The target is a YhcG N-terminal domain-containing protein.

Target sequence: MPRDDKSEVSRRDSSDIIGYEDFLSALKSRISSAQLRAAVAVNKELVLLYWQIGRDILNRQQQQGWGAKVITRLAADLQKAFPEMKGFSLRNLKYMRAFAEAYPDEQLVQEVLALISWHHNLAFKVPLFKGDLGGSRYMQLHIKLV

Starting minibinder sequence: MFDLFDKMTDKEIARMFKLFKKMIRYYKKVKKTGNPKDMEDLKKLLKAFYIVLKTGNMEEMEKVLEKIPD

This is the structural model for those sequences.
């Protein structure tokens, strides 16, 4: 027996399409995963940028005698130049400097950041010391996220 | 998320630096020796940092900082 009125309209909606809910669920998952990958990638780049800014400040203090008031001025000037960016407070510049002072090897910082991934079972090649195995060697790391 | 450090307290930033210090130290250990226990600990440290970058949630970071030695 046919149903009329609101039942007919409801049967014509996308909910009547075979496989639609599974397709929609998979697509939403793929979109969410892409957004998370982009956010992680941006945050990794910001961590590296913060290290590089801190390195530059540290070098100027050591080489050209920049005092504590120069960093205060730098924070104000960067906030004026990039008013849409939140990361250039005086407090954050001091932390960027402390970061670069604590970890002076940029290549090592970059290598550790490169190991970070959101993908399950992603393998990274981790270089080994040449003297350990002779020549270039690597070790694979698999990082699983629950 | 664009202002990651700006949203963190001074204490939380110090803890994130400590996590990064442990990540570098364990990465260097694993590169030098390939010790399976150190590799397992490095994976936990990397996962904790990834969670901070992904969500800003620091609960796993605090757990690994407590459990994994300097």
């Amino acid at each position: 027996m046919p149903r009329d009125d609101k039942s007919e309209v409801s049967r014509r909606d996308s909910s009547d399409i075979i496989g639609y809910e599974d397709f929609l669920s998979a697509l939403k998952s793929r979109i969410s995963s892409a957004q998370l990958r982009a956010a992680v990638a941006v945050n990794k780049e910001l961590v590296l940028l913060y290290w590089q800014i801190g390195r530059d400040i540290l070098n100027r203090q050591q080489q050209q005698g920049w005092g504590a008031k120069v960093i205060t001025r730098l924070a104000a000037d960067l906030q004026k130049a990039f008013p849409e960016m939140k990361g250039f407070s005086l407090r954050n510049l001091k932390y960027m400097r402390a970061f670069a002072e604590a970890y002076p090897d940029e290549q090592l910082v970059q290598e550790v950041l490169a190991l970070i991934s959101w993908h399950h079972n992603l393998a990274f090649k981790v270089p080994l010391f040449k003297g350990d195995l002779g020549g270039s060697r690597y070790m694979q790391l698999h990082i699983k996220l629950v | 998320m664009f202002d990651l450090f700006d949203k963190m307290t001074d204490k939380e930033i110090a803890r994130m630096f400590k996590l990064f210090k442990k990540m570098i130290r364990y990465y260097k250990k694993v590169k030098k020796t390939g010790n399976p226990k150190d590799m397992e600990d490095l994976k936990k440290l990397l996962k904790a940092f990834y969670i901070v970058l992904k969500t800003g949630n620091m609960e796993e970071m605090e757990k690994v900082l407590e459990k994994i030695p300097d």

All structures and binding effects described here are computed, not measured, and would need to be confirmed by experiment.

In the first round's Phe2Pro variant, predicted recognition of the target is intact. Phe2, in the binder's N-terminal loop, rests against target Leu46, whereas proline only grazes target Asn43. That hydrophobic contact appears dispensable, and the starting design remains the incumbent, the best design so far.

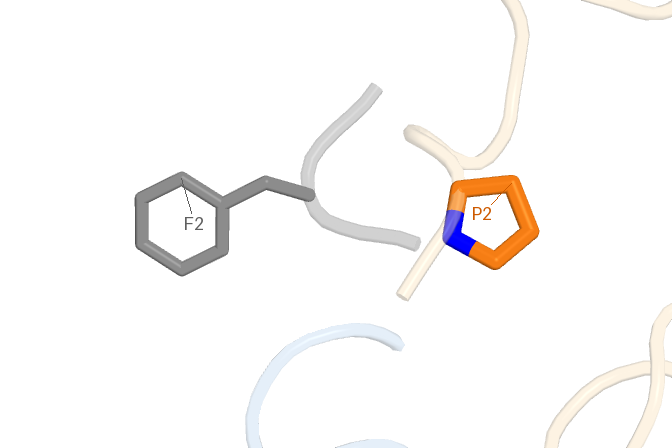
Phe2Pro, with the old binder laid onto the new pose and no target residue near enough to draw; close-ups show the old side chain in gray, the new in orange and target residues in blue. Dashes in these pictures mark polar contacts in a single prediction; a bond that most other predictions lack is treated as absent in the text.

Swapped together into the incumbent, Phe20Tyr and Leu53Ile impair predicted binding and are discarded. Phe20, in the binder's first helix, sits among target Phe99, Tyr103, Val109, Val112 and Leu113. Tyrosine gains a hydrogen bond to the Val109 backbone but loses Leu113. In the second helix, Ile53 still meets target Asn43 but lacks leucine's backbone hydrogen bond to it and its contact with target Lys44. The binder also shifts, taking its Lys54 away from target Leu36 and Val40. A hydroxyl in a largely nonpolar pocket or a β-branched residue in the helix could be responsible, but the two are not separated.

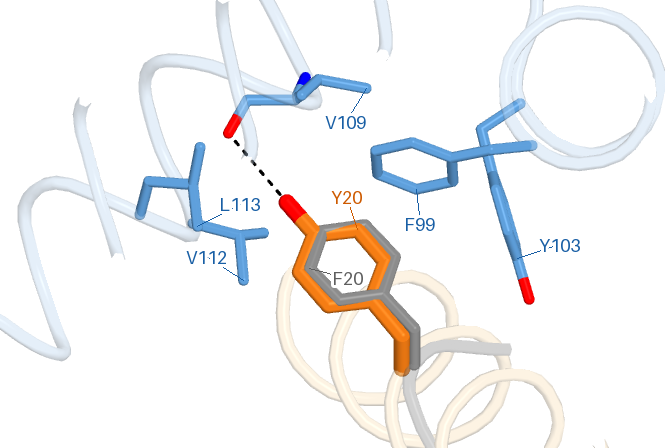
Phe20Tyr with target Phe99, Tyr103, Val109, Val112 and Leu113.

The predicted binding outcome for Phe5Trp, with the incumbent as the point of comparison, is a wash. Tryptophan preserves this loop residue's contact with target Tyr50 and its backbone hydrogen bond to target Arg91, and also reaches target Tyr95. The larger ring fits without evident benefit and is not kept.

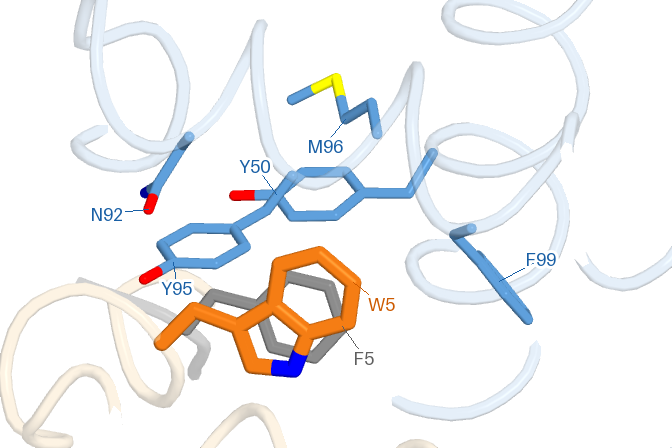
Phe5Trp with target Tyr50, Asn92, Tyr95, Met96 and Phe99.

Swap in Phe5Trp along with Lys43Arg and the binder is expected to bind much like the incumbent, which stays. Here Trp5 lies against target Tyr50 and Phe99, without the hydrogen bond to Arg91. In the binder's second helix, Arg43 leans on target Ile143, where lysine only brushed Leu141 and His142. Binder Met1 and Phe2 also pick up target Leu46 and Tyr50, respectively, but these rearrangements bring no net advantage.

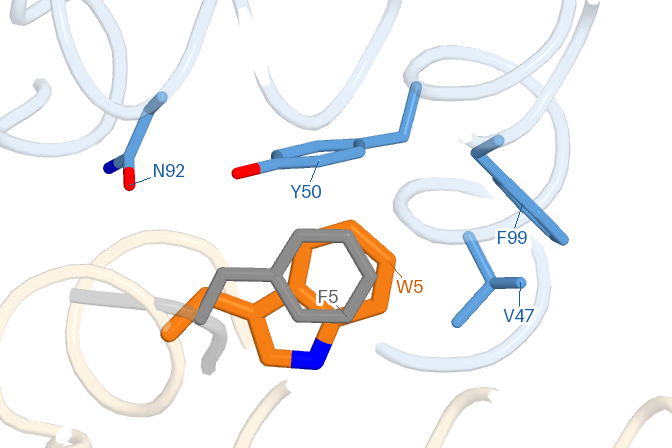
Phe5Trp with target Val47, Tyr50, Asn92 and Phe99.

In comparison to the incumbent, the binder carrying Phe2Asp and Ile24His shows a large loss of predicted affinity and is set aside. The variant cannot be placed reliably on the target, so its contacts are unknown. Both swaps put polar groups where hydrophobic ones met the target: Phe2 at Leu46, and the first helix's Ile24 at Tyr103 and Leu108. The tolerance of proline at position 2 casts suspicion on histidine, though the charge of aspartate could also matter.

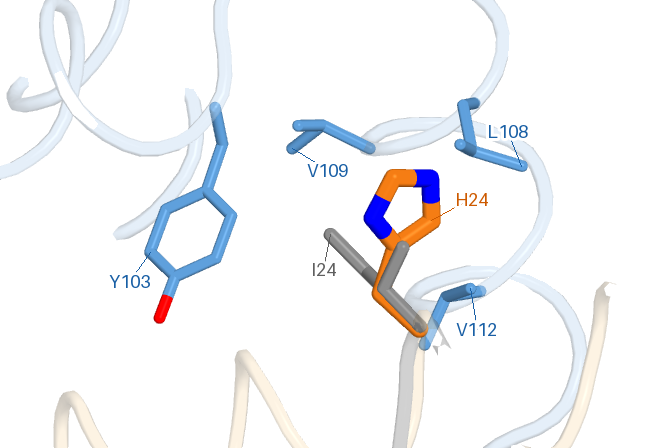
Ile24His, laid onto the earlier design's pose, with target Tyr103, Leu108, Val109 and Val112.

In the Asp6Thr variant, computed recognition of the target is far poorer, and the swap is dropped. Asp6, in the N-terminal loop, makes only glancing contact with target Lys86, Ser89 and Asn92, yet with threonine no dependable binding arrangement emerges. Such light contacts do not explain the size of the loss. The carboxylate may help shape the loop or complement the nearby positive charge.

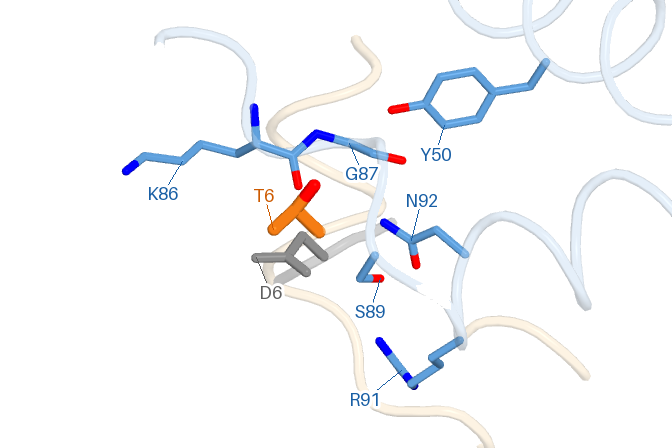
Asp6Thr, laid onto the earlier design's pose, with target Tyr50, Lys86, Gly87, Ser89, Arg91 and Asn92.

Introduced into the incumbent, Met39Arg does not appreciably alter predicted binding. Met39, in the second helix, touches Met139 and Leu141 near the target's C-terminus. Arginine finds no lasting partner, and binder Tyr50 loses target Leu145 as well. This end of the target seems to contribute little, and the incumbent stands.

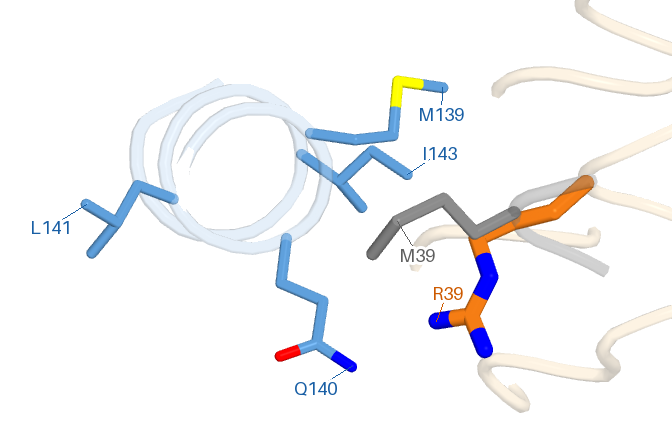
Met39Arg with target Met139, Gln140, Leu141 and Ile143.

For Lys28Gly, the computed outcome against the incumbent is neither gain nor loss. Lys28, in the first helix, lies against target Leu108, and glycine gives up that contact. Binder Ile24 and Tyr27 also cover Leu108 in the incumbent, which may make the lysine redundant. The swap is not adopted.

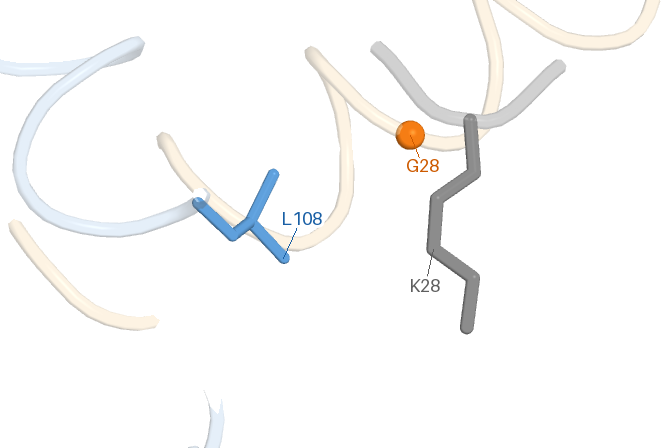
Lys28Gly with target Leu108.

Swap in Phe17Ile and the binder ends up with about the incumbent's predicted affinity. Phe17, in the first helix, meets target Tyr95 and Phe99, and its backbone hydrogen-bonds to target Tyr103. Isoleucine retains only Phe99 of these and adds target Tyr50. An aliphatic side chain apparently serves this aromatic patch about as well as a ring, and Phe17 stays.

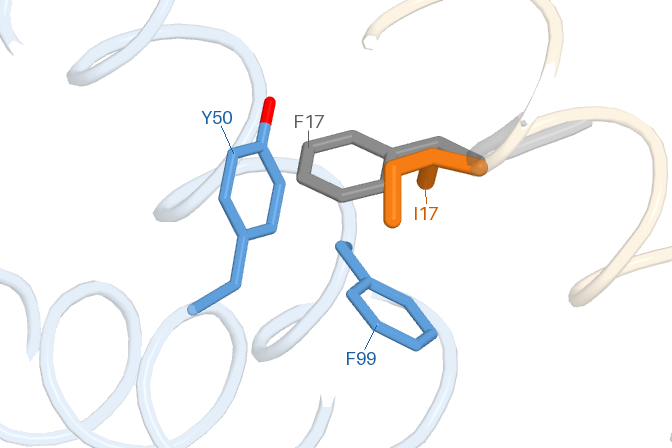
Phe17Ile, with the old binder laid onto the new pose, beside target Tyr50 and Phe99.

Relative to the incumbent, the binder carrying Lys21Gly shows a gain in predicted affinity and takes its place. Lys21, in the first helix, both leans on target Tyr103 and hydrogen-bonds to it through the backbone. Glycine keeps only the hydrogen bond, while binder Met39 and Tyr50 lose target Met139 and Leu145, respectively. These losses do not explain a gain, though removing the long side chain may let Tyr103 settle more comfortably against the helix.

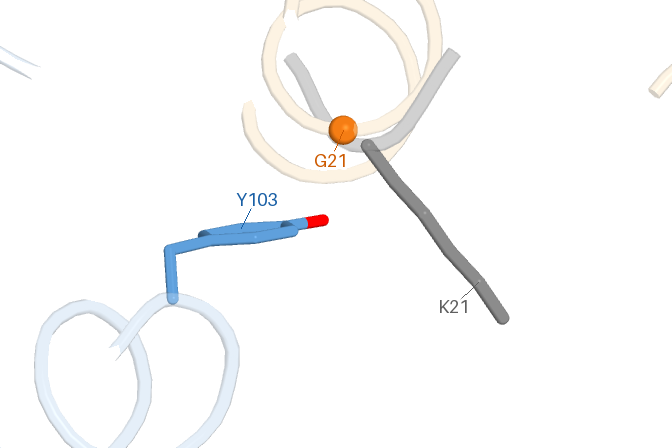
Lys21Gly with target Tyr103.

In the Ile13Val variant, modelled recognition of the target is essentially unchanged. Ile13, early in the first helix, rests on target Tyr95, whereas the shorter valine only skims Tyr95 and Asn92. Close contact here seems optional, and the Lys21Gly design remains the incumbent.

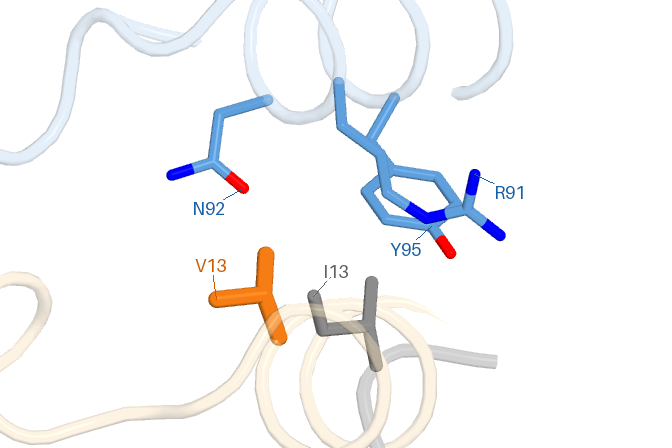
Ile13Val with target Arg91, Asn92 and Tyr95.

Placed in the incumbent, Ile13Thr leaves predicted binding about where it was and is not retained. The small, polar threonine contacts target Asn92 instead of Tyr95, and the binder repositions. Its Leu4 gains packing and a backbone hydrogen bond with target Asn43, and its Phe5 trades target Asn92 for Leu46. Binder Asp3 leaves target Lys86, and Asp6 loses a hydrogen bond to Asn92. These exchanges may offset one another.

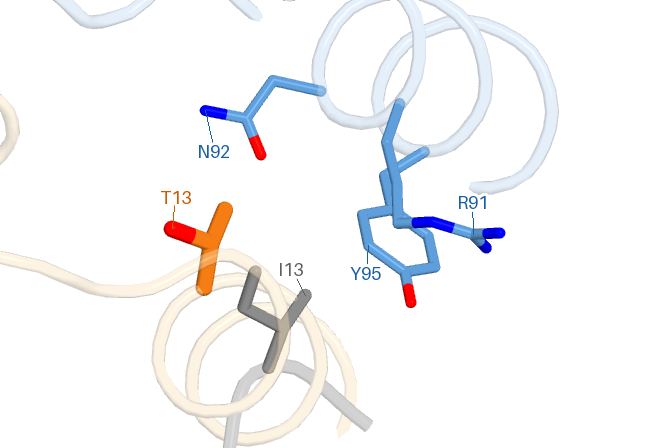
Ile13Thr with target Arg91, Asn92 and Tyr95.

The expected binding outcome for Phe20Trp, set against the incumbent, is a wash, so phenylalanine stays. Tryptophan meets the same target residues: Phe99, Tyr103, Val109, Val112 and Leu113. The binder moves, however, with Met1 reaching target Phe99, Phe2 passing from target Asn43 to Asn92 and Tyr95, and Phe5 leaving target Tyr50 and Asn92. The pocket seems to accept a larger aromatic without rewarding it.

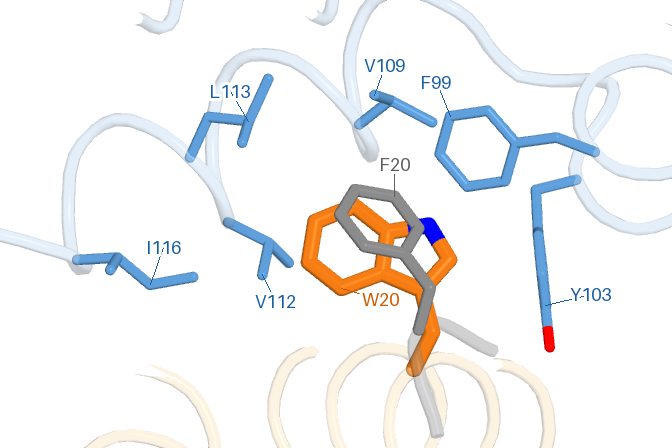
Phe20Trp with target Phe99, Tyr103, Val109, Val112, Leu113 and Ile116.

Swap in Phe5Leu and the result is a stronger predicted binder, which becomes the incumbent. Phe5 now lies against target Tyr50 and Asn92. Leucine holds both, adds target Met96 and restores the backbone hydrogen bond to target Arg91, while binder Ile24 exchanges target Tyr103 for Val112. Since tryptophan brought no benefit even when it made that hydrogen bond, a compact aliphatic side chain may simply fit this site better than a ring.

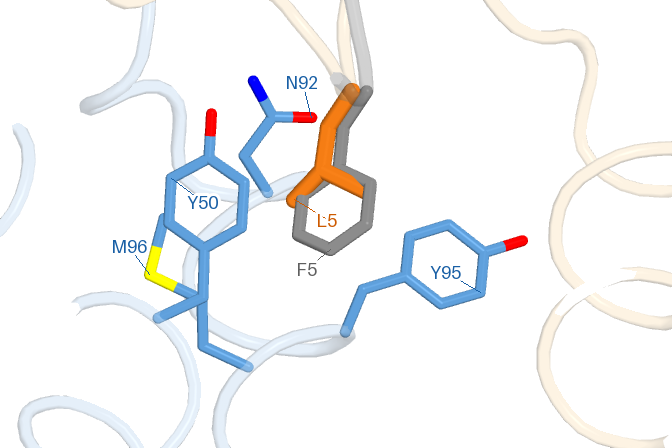
Phe5Leu with target Tyr50, Asn92, Tyr95 and Met96.

Compared with the incumbent, the binder carrying Thr33Glu and Met39Ile shows no real change in computed affinity. Thr33, at the end of the first helix, just reaches target Pro127, and glutamate has no persistent partner. Ile39 keeps target Leu141 but lets go of Met139. Both positions appear peripheral, and neither swap is carried forward.

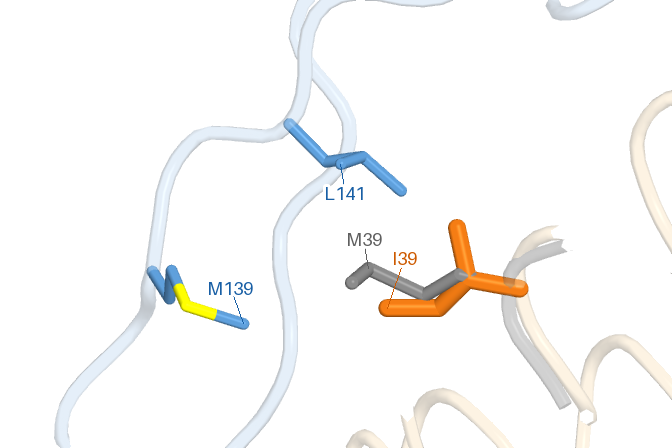
Met39Ile with target Met139 and Leu141.

In the variant combining Met39Ile and Lys47Asp, predicted recognition of the target is intact. This time Ile39 lies against target Ser136, Met139 and Gln140. Further along the second helix, Asp47 hydrogen-bonds to target His119 and His120, where lysine only grazed Leu145. The new bonds yield no net gain, perhaps because they mostly replace bonds to water, and the incumbent is unchanged.

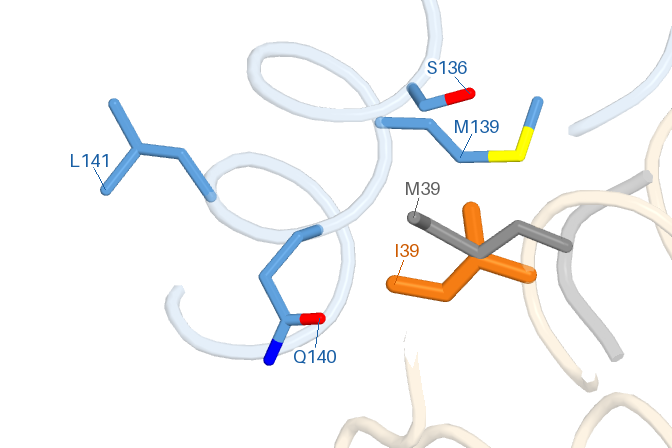
Met39Ile with target Ser136, Met139, Gln140 and Leu141.

Swapped into the incumbent, Ile24Met and Lys54Ala boost predicted binding, and both are carried forward. Ile24 contacts target Leu108 and Val112, and the longer, more flexible methionine extends this to Tyr103 and Val109, although binder Phe20 loses Val112. At the end of the second helix, Ala54 keeps target Leu36 but gives up Val40, which binder Leu53 now touches. Binder Met1 also gains target Val42. Fuller packing at position 24 or removal of a charge beside hydrophobic residues could account for the gain, but neither swap is tested alone.

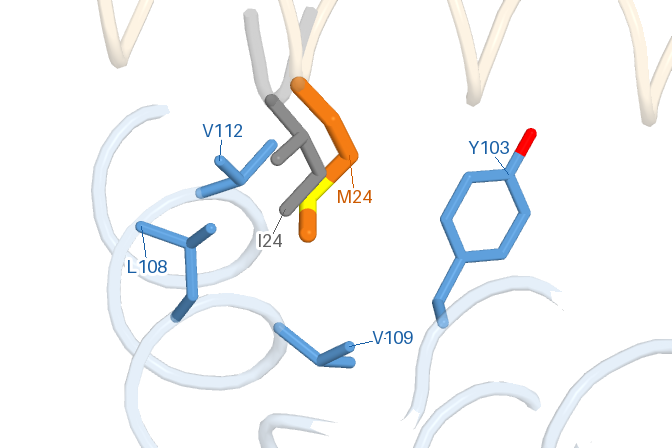
Ile24Met with target Tyr103, Leu108, Val109 and Val112.

With the incumbent as the reference, the predicted outcome for Met39Lys with Lys43Glu is a draw, and neither is kept. At this stage, neither of these second-helix positions is in sustained contact with the target. Lys39 remains unengaged, while Glu43 comes to rest against target His119 without apparent benefit.

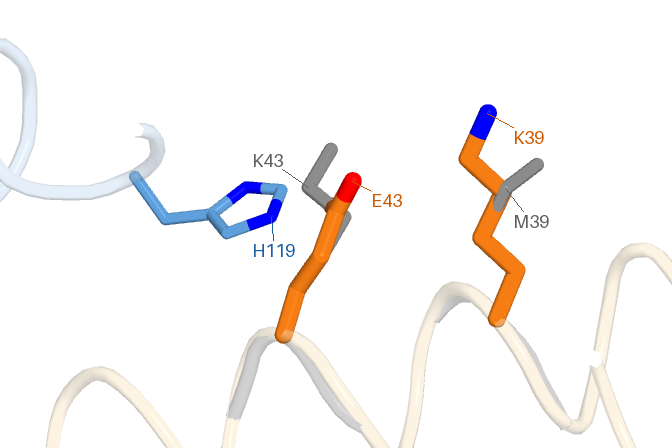
Lys43Glu and Met39Lys, with the old binder laid onto the new pose, beside target His119.

The best design overall carries Phe5Leu, Lys21Gly, Ile24Met and Lys54Ala. It is predicted to bind far better than the starting design, through a confidently modelled interface.

Final sequence: MFDLLDKMTDKEIARMFKLFGKMMRYYKKVKKTGNPKDMEDLKKLLKAFYIVLATGNMEEMEKVLEKIPD

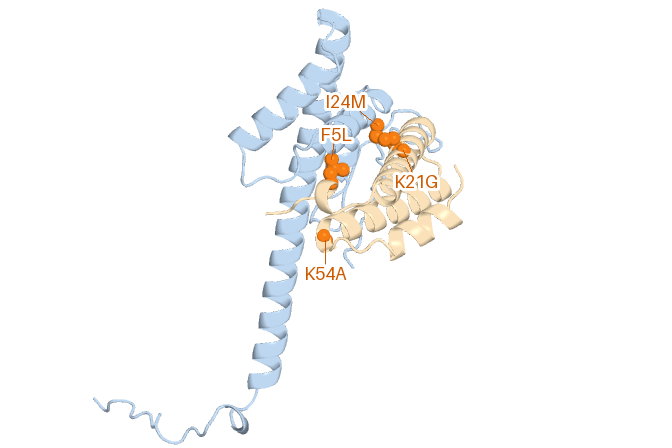
The whole final complex, with the target in pale blue, the binder in pale orange and the side chains that differ from the start as orange spheres.

For this target, the predictions favor hydrophobic coverage of the surface formed by Tyr95, Phe99, Tyr103, Leu108, Val109, Val112 and Leu113. On the binder, that means phenylalanine or isoleucine at 17, phenylalanine or tryptophan at 20, and a nonpolar residue at 24, where methionine succeeds together with alanine at 54. Glycine is preferred to lysine at 21, beside target Tyr103. In the loop, leucine is preferred to aromatics at 5, against target Tyr50, Asn92 and Met96, and aspartate should stay at 6.

Other modelled contacts persist from start to finish, though their importance is not tested individually. Binder Asp10 and Lys31 form salt bridges with target Arg91 and Glu111, respectively, and binder Tyr27 hydrogen-bonds to Glu111 while covering Leu108, Val112 and Leu115. Binder Leu46, Phe49 and Tyr50 gather around target Ile116, and binder Leu53 lies against target Asn43 and Lys44.

The predictions disfavor Asp6Thr and the pairing of Phe2Asp with Ile24His most strongly, and also count against Phe20Tyr with Leu53Ile. Binder positions 13, 28, 33, 39, 43 and 47 tolerate the swaps tried, and neither larger rings nor new contacts with the target's C-terminal region bring a predicted gain.